# Side-chain substitutions in a minibinder against a Bosea DUF6894 protein

A loop histidine sits at the centre of the binding site on the target, a DUF6894 domain-containing protein from Bosea. Around it lie hydrophobic side chains, acidic loop residues and one face of a helix. A 91-residue minibinder meets this surface with its first two helices.

Target sequence: MPRFFITSDDGNGAVSHDGPVEFPDRNTATRDAQSSLADVAREKLPGVRRFKSSVKVDDEAGDEVYRASLEFKGQTGAEIRMAADESSDEADRAADDVAASLRSKPS

Starting binder sequence: SFKKEQEIKFRAFAKKFREFLKEKGIDKAEISQISYRLFRKYQIKAAKLDRLFDFEDYIELLKEVAKEFGLNLSDEEYKEVYRKFEEELKQ

Co-folded model of the target and the binder:
């Protein structure tokens, strides 16, 4: 049965499983790696506002056969409104800078 | 840090569990899949804990994996895996 080496990183550095994992083919190893990311998300999300997790699958020859990452990023309504206010302020500053530039021209 | 110590201990524990599964006659390919599933469950649990795993934490991991793979292990068998791991860690 083909052998695969699986490495994961959830933001604290890459960590590899001890030795190879045997699957019938690379599609099976790929689906298992995808399922692994879903499992991490299910267990982490109730308690976090953002997280990032990744998985990498290499074959016995050392070739990378699959790589995936998953990132979650949630915002509260207050955070959404604050971001919108900041974007509006940036636009206002840009307009003010242009206006100021035009005024200094007749000098 | 305690995270690195926990990783070292978990890998020793996982090794004893793989040895136990081999003694039970479980196929090499299936052992590798069970071992990887245990490793994934460890990673999730370790991310949530601000302390080293105790006895109950290790037993919980084994029970979860055994349930997923349909392994019919007794409480005595779970404790035996832990005892062998603990014995290997002694000075």
């Amino acid at each position: 049965m083909p052998r695969f080496f699986i490495t994961s990183d959830d933001g604290n550095g890459a960590v590899s499983h001890d030795g190879p994992v045997e699957f019938p083919d690379r599609n099976t190893a790929t689906r298992d790696a995808q399922s692994s990311l879903a499992d991490v998300a299910r267990e982490k999300l109730p308690g976090v506002r953002r997280f990032k997790s990744s998985v990498k699958v290499d074959d016995e020859a050392g070739d990378e056969v699959y790589r995936a990452s998953l990132e979650f990023k949630g915002q509260t309504g207050a955070e959404i409104r604050m971001a919108a206010d900041e974007s509006s302020d940036e636009a206002d500053r840009a307009a003010d800078d242009v206006a100021a530039s035009l005024r200094s021209k007749p000098s | 840090s305690f995270k690195k110590e926990q990783e070292i201990k978990f890998r020793a524990f996982a090794k004893k569990f793989r040895e136990f599964l081999k003694e039970k006659g479980i196929d090499k390919a299936e052992i590798s899949q069970i071992s990887y599933r245990l490793f994934r469950k460890y990673q999730i649990k370790a991310a949530k804990l601000d302390r080293l795993f105790d006895f109950e934490d290790y037993i919980e991991l084994l029970k979860e994996v055994a349930k997923e793979f349909g392994l019919n292990l007794s409480d005595e068998e779970y404790k035996e895996v832990y005892r062998k791991f603990e014995e290997e860690l002694k000075q």

All structures and binding changes described here are computed, not measured. Each candidate is made from the best design so far, called the template, and compared with it. Substitutions are always in the binder.

## 1. Ala47→Ile

Modelled with the target, the Ala47→Ile candidate is seemingly a stronger binder than the starting design. On helix 2, alanine only grazes target Lys44, whereas isoleucine rests against Val40, Glu43 and Lys44. The added nonpolar packing probably outweighs losses elsewhere, including the salt bridge from binder Lys48 to target Glu43. This candidate becomes the template.

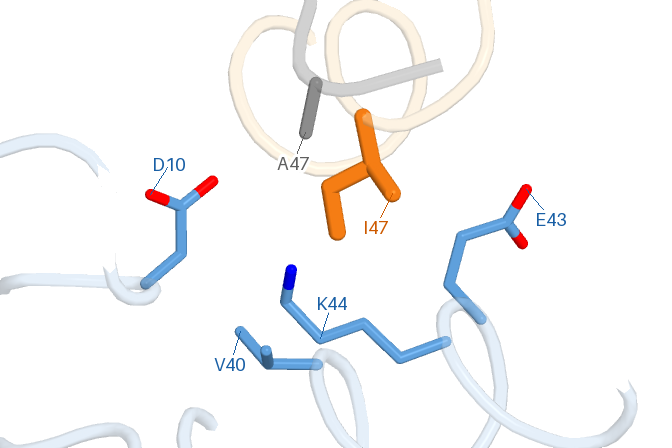
Ala47→Ile, with the old side chain in gray, the new one in orange, and target Asp10, Val40, Glu43 and Lys44 in blue. These views use one predicted model apiece and draw its polar contacts as dashes; some don't hold up in repeat predictions, and the text doesn't count them.

## 2. Lys3→Arg

The binder carrying Lys3→Arg is predicted to roughly match the template. Lysine, on helix 1, has no lasting target contact, while arginine forms a salt bridge with target Asp10 and lies against Asn12. Binder Ala29 and Ser32 meanwhile lose contacts with target Glu22, which may offset the gain. The template is unchanged.

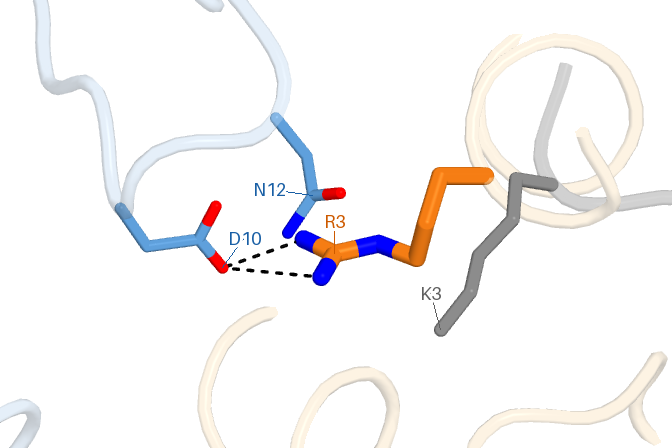
Lys3→Arg beside target Asp10 and Asn12.

## 3. Gln33→Asp/Tyr36→Phe/Arg40→Lys

Gln33→Asp/Tyr36→Phe/Arg40→Lys is predicted to compromise affinity severely. Along helix 2, Asp33 loses glutamine's hydrogen bond to the target Glu22 backbone and brings a negative charge near that acidic residue. Phe36 loses tyrosine's contacts with target Phe23 and Asp32, and Lys40 pairs with target Asp32 but no longer with Asp39. Any of these changes could contribute, and none is kept.

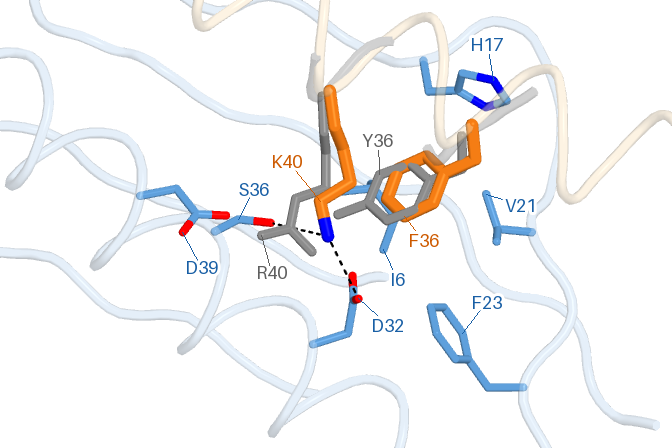
Tyr36→Phe/Arg40→Lys among target Ile6, His17, Val21, Phe23, Asp32, Ser36 and Asp39.

## 4. Arg11→Tyr/Arg18→Tyr

In short, the prediction for Arg11→Tyr/Arg18→Tyr is far worse. In the template, these helix 1 arginines form salt bridges with target Asp18. Tyr11 retains only the hydrogen bond to the target Ser16 backbone, and Tyr18 finds no stable partner. Positive charge near this acidic loop residue appears valuable, although the positions are not tested separately. The arginines stay.

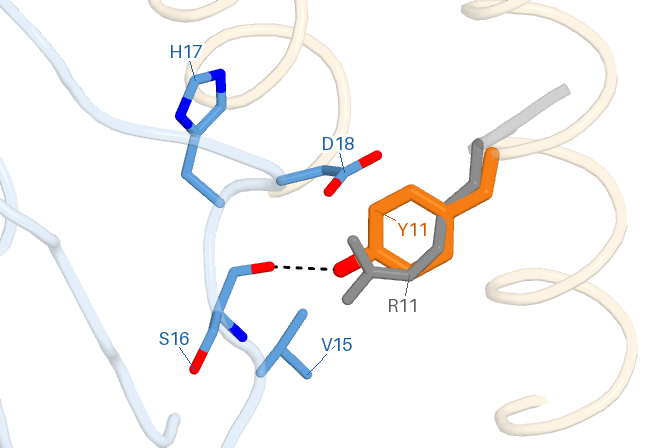
Arg11→Tyr beside target Val15, Ser16, His17 and Asp18.

## 5. Lys28→Glu/Tyr36→Leu

Against the target, the Lys28→Glu/Tyr36→Leu candidate is computed to perform better than the template. On helix 2, Glu28 removes a positive charge from the vicinity of target Arg3. Leu36 gives up the hydrogen bonds made by Tyr36 but still fits against target Ile6, His17, Val21 and Phe23, while binder Ser32 and Gln33 gain packing with target Val21 and Phe23, respectively. Reduced repulsion, a closer fit or both may account for the gain. The pair is carried forward.

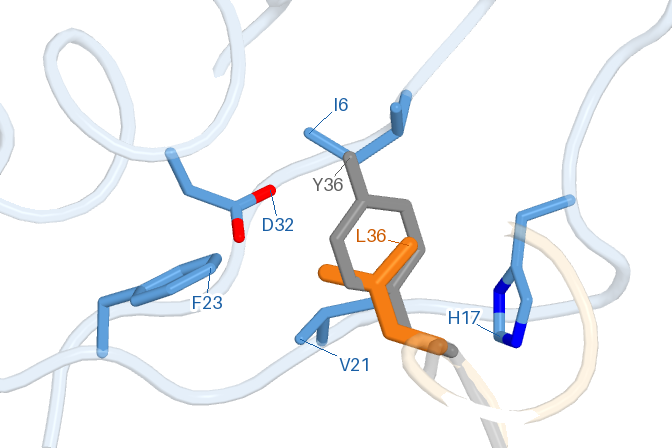
Tyr36→Leu among target Ile6, His17, Val21, Phe23 and Asp32.

## 6. Gln6→Asn/Ala46→Ser

The Gln6→Asn/Ala46→Ser candidate is expected to bind much as the template does. Neither position 6 on helix 1 nor position 46 on helix 2 engages the target consistently, before or after substitution, which probably explains the tolerance. The template is retained.

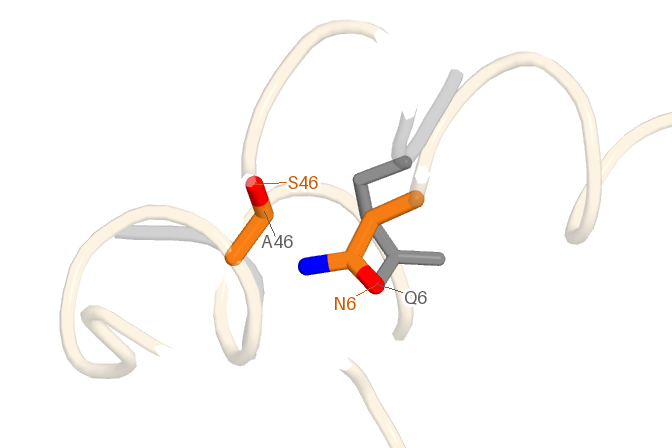
Gln6→Asn/Ala46→Ser, with no target residue near enough to be drawn.

## 7. Arg40→Asn/Ile44→Pro

As modelled, the Arg40→Asn/Ile44→Pro candidate appears to be a far weaker binder. It cannot be placed reliably on the target, so its contacts are unknown. In the template, Arg40 reaches target Ser8, Asp32 and Ser36, and Ile44 lies against target Asp39, Val40 and Glu43. Asparagine lacks arginine's reach and charge, and proline may distort helix 2. Neither is adopted.

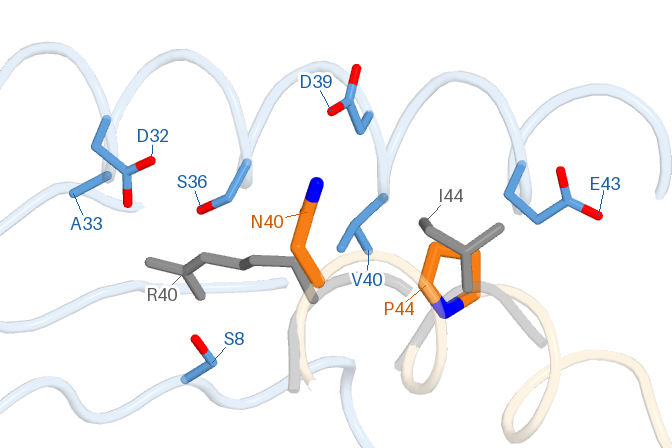
Arg40→Asn/Ile44→Pro laid onto the template's pose, near target Ser8, Asp32, Ser36, Asp39, Val40 and Glu43.

## 8. Ser32→Lys/Arg40→Ala/Ile44→Val

The binder carrying Ser32→Lys/Arg40→Ala/Ile44→Val is predicted to fall far short of the template. No dependable binding arrangement emerges, leaving only the old contacts as a guide. Lysine may crowd the spot where the small Ser32 meets target Val21 and the Glu22 backbone. Alanine cannot supply the salt bridge to target Asp32, and valine offers less surface to the target helix. The candidate is set aside.

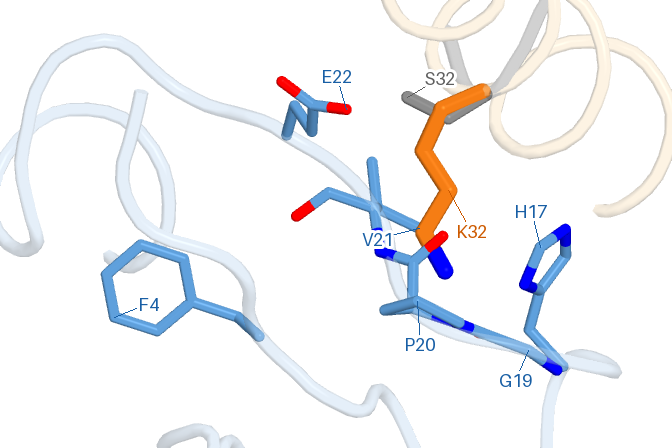
Ser32→Lys laid onto the template's pose, near target Phe4, His17, Pro20, Val21 and Glu22.

## 9. Gln33→Met/Lys48→Leu

Gln33→Met/Lys48→Leu lowers predicted affinity. Met33 loses glutamine's hydrogen bond to the target Glu22 backbone and its packing with Phe23. Farther along helix 2, Leu48 only brushes target Glu43, and binder Ile47 also loses its packing there. These acidic edges of the site seem better suited to polar partners. The template stands.

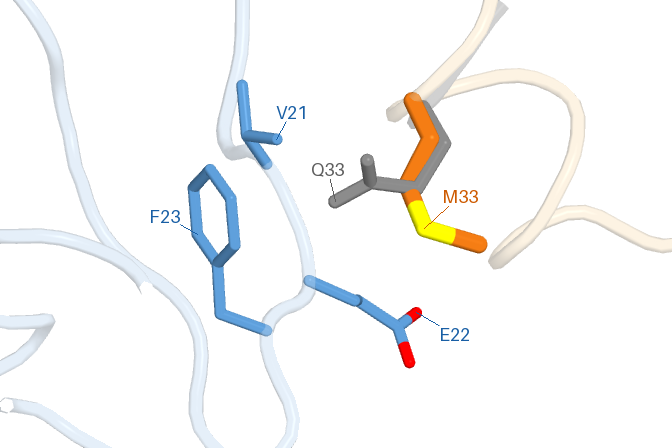
Gln33→Met beside target Val21, Glu22 and Phe23.

## 10. Ser35→Thr/Phe39→Gln

Put briefly, Ser35→Thr/Phe39→Gln is computed to be much worse. Thr35 preserves the hydrogen bond to target His17. Gln39 also bonds to that histidine but no longer covers target Val15 and Ser16 as phenylalanine does, and binder Leu36 loses contact with target Ile6. Removing the ring from the middle of helix 2 is the likelier cause, though it is not isolated. Neither substitution is kept.

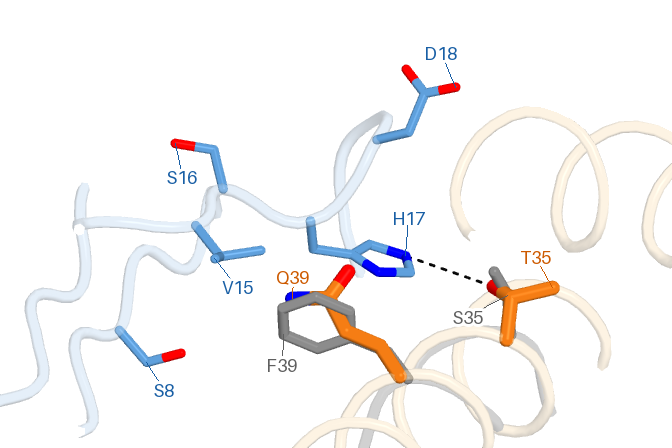
Ser35→Thr/Phe39→Gln facing target Ser8, Val15, Ser16, His17 and Asp18.

## 11. Ser35→Asp/Gln43→Ile

The Ser35→Asp/Gln43→Ile candidate is predicted to perform worse than the template. On helix 2, Asp35 still hydrogen-bonds to target His17, and Ile43, like glutamine, makes only glancing contact around target Ser8. The contacts do not explain the decline, although placing a carboxylate near target Asp18 could be unfavorable. The template is unchanged.

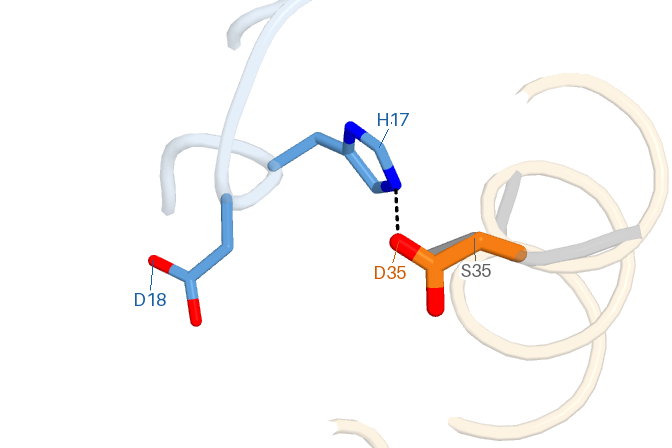
Ser35→Asp beside target His17 and Asp18.

## 12. Phe39→Ile/Ile47→Val

The Phe39→Ile/Ile47→Val candidate is expected to bind far less tightly than the template, and its position on the target is uncertain. In the template, Phe39 spans target Val15, Ser16 and His17, while Ile47 meets target Glu43 and Lys44. Both replacements are nonpolar but smaller, suggesting that size or shape matters at one or both positions. They are not carried forward.

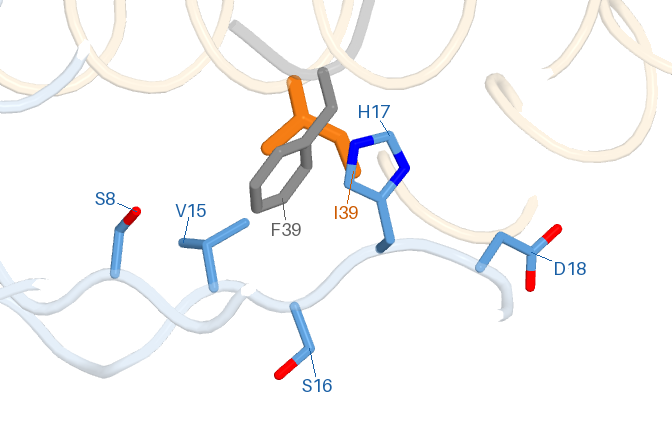
Phe39→Ile laid onto the template's pose, near target Ser8, Val15, Ser16, His17 and Asp18.

## 13. Lys3→Arg/Tyr42→Trp/Lys48→Arg

In the modelled complex, the Lys3→Arg/Tyr42→Trp/Lys48→Arg candidate is seemingly a stronger binder. Binder Arg3 again engages target Asp10 and Asn12. On helix 2, Trp42 reaches target Val15, whereas tyrosine has no persistent contact, and Arg48 adds a salt bridge to target Glu43 and a hydrogen bond to its backbone. Binder Gln43 and Ile47 also settle against target Asp10.

Since Lys3→Arg alone is neutral on an earlier template, the gain may come from the other substitutions or from the combination. All three enter the template.

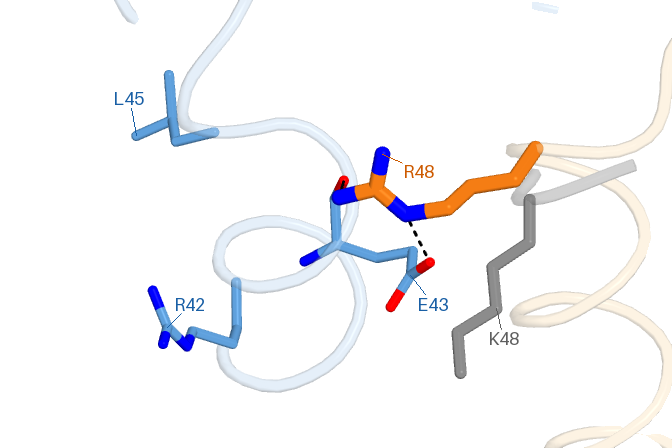
Lys48→Arg beside target Arg42, Glu43 and Leu45.

## 14. Leu36→Phe

The binder carrying Leu36→Phe is predicted to underperform the template by a wide margin. Phenylalanine still touches target Ile6, His17 and Val21 but trades the nonpolar Phe23 for the charged Asp32. Binder Ala29 and Ser32 also lose their hold on the target's Val21–Glu22 segment. This single substitution isolates position 36, where a rigid ring apparently fits less well than leucine and may displace the neighboring part of helix 2. Leucine stays.

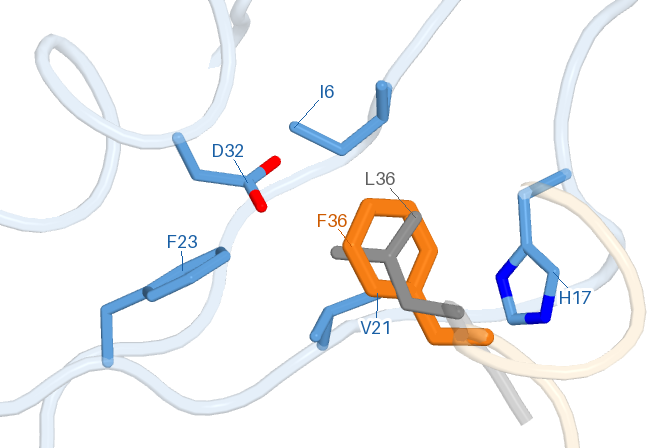
Leu36→Phe among target Ile6, His17, Val21, Phe23 and Asp32.

## 15. Arg3→Gly/Glu28→Arg

Arg3→Gly/Glu28→Arg is computed to reduce affinity. Glycine forfeits the contacts with target Asp10 and Asn12 and may loosen helix 1. Arg28 gains a salt bridge to target Glu22 but returns a positive charge to the neighborhood of the target's own Arg3. Either substitution could be responsible, and neither is retained.

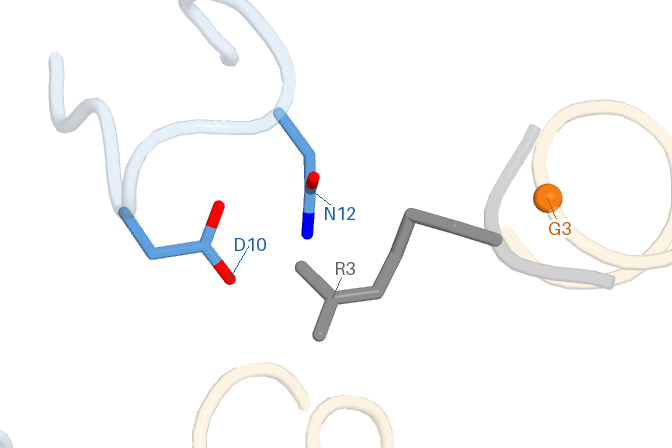
Arg3→Gly beside target Asp10 and Asn12.

## 16. Arg3→Lys/Leu36→Tyr/Arg48→Lys

The predicted verdict on Arg3→Lys/Leu36→Tyr/Arg48→Lys is far worse. The lysines lose the salt bridges to target Asp10 and Glu43. Tyr36 recovers hydrogen bonds with target His17 and Asp32 but misses Phe23, and the binder's Ala29 and Ser32 contacts lapse as in candidate 14. The resemblance suggests a poorly accommodated ring, although the lysines may share the cost. The template is kept.

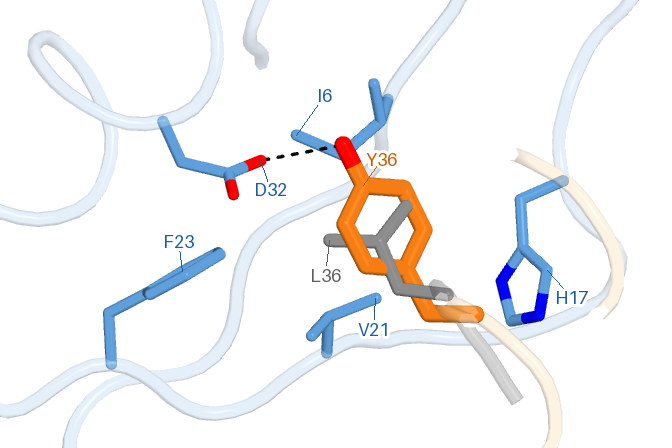
Leu36→Tyr among target Ile6, His17, Val21, Phe23 and Asp32.

## 17. Leu36→Phe/Arg48→Glu

Against the target, the Leu36→Phe/Arg48→Glu candidate is predicted to perform far below the template. Phe36 again exchanges target Phe23 for Asp32, and Glu48 replaces the salt bridge to target Glu43 with a close approach of like charges. Phenylalanine alone already carries a large penalty, so any added cost of the charge reversal is unresolved. The candidate is set aside.

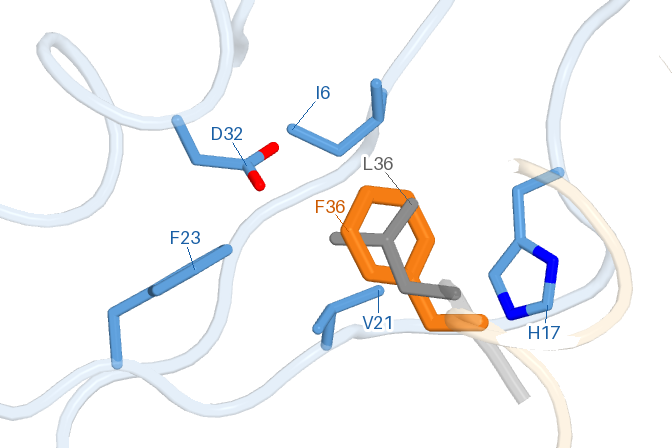
Leu36→Phe with target Ile6, His17, Val21, Phe23 and Asp32.

## Final design

Candidate 13 is the best design overall and is predicted to bind far better than the starting design. It carries Lys3→Arg/Lys28→Glu/Tyr36→Leu/Tyr42→Trp/Ala47→Ile/Lys48→Arg, and its interface is modelled with confidence.

Final binder sequence: SFRKEQEIKFRAFAKKFREFLKEKGIDEAEISQISLRLFRKWQIKAIRLDRLFDFEDYIELLKEVAKEFGLNLSDEEYKEVYRKFEEELKQ

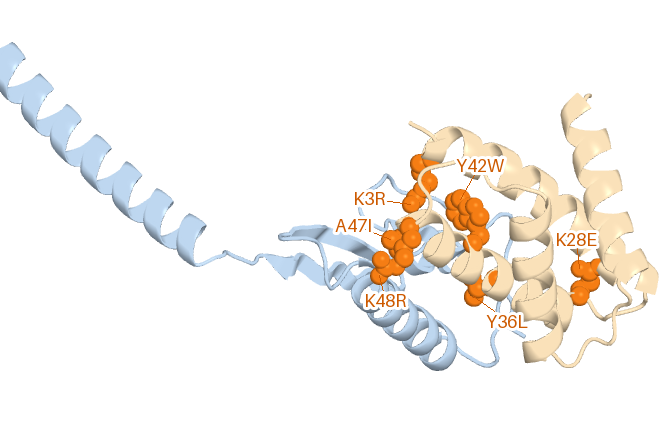
The final complex, with the target in pale blue, the binder in pale orange, and side chains that differ from the start as orange spheres.

## What this target wants from a binder

The predictions favor a closely fitted nonpolar core on binder helix 2. Leucine at position 36 suits the patch formed by target Ile6, His17, Val21 and Phe23, and isoleucine at 47 suits the target helix around Val40, Glu43 and Lys44. Single substitutions support both choices. Combined substitutions also point to phenylalanine at 39, over target Val15 to His17, and isoleucine at 44, with tryptophan at 42 possibly extending the packing.

Around this core, the favored design pairs binder arginines with target carboxylates: positions 11 and 18 near Asp18, 37 and 40 with Asp32, 48 with Glu43, and 3 with Asp10. Position 37 is untested, and arginine at 3 shows no benefit alone. Neutral polar side chains complete the interface, with binder Ser32 and Gln33 bonding to the target Glu22 backbone and binder Ser35 to target His17.

The predictions most clearly disfavor phenylalanine in place of binder Leu36. With less certainty, because the substitutions come in groups, they also argue against tyrosine at 36, losing the ring at 39, shortening Arg40, proline within helix 2, and removing the arginines near target Asp18. The same caution applies to acidic residues at binder positions 33, 35 and 48, and to positive charge at 28, beside target Arg3.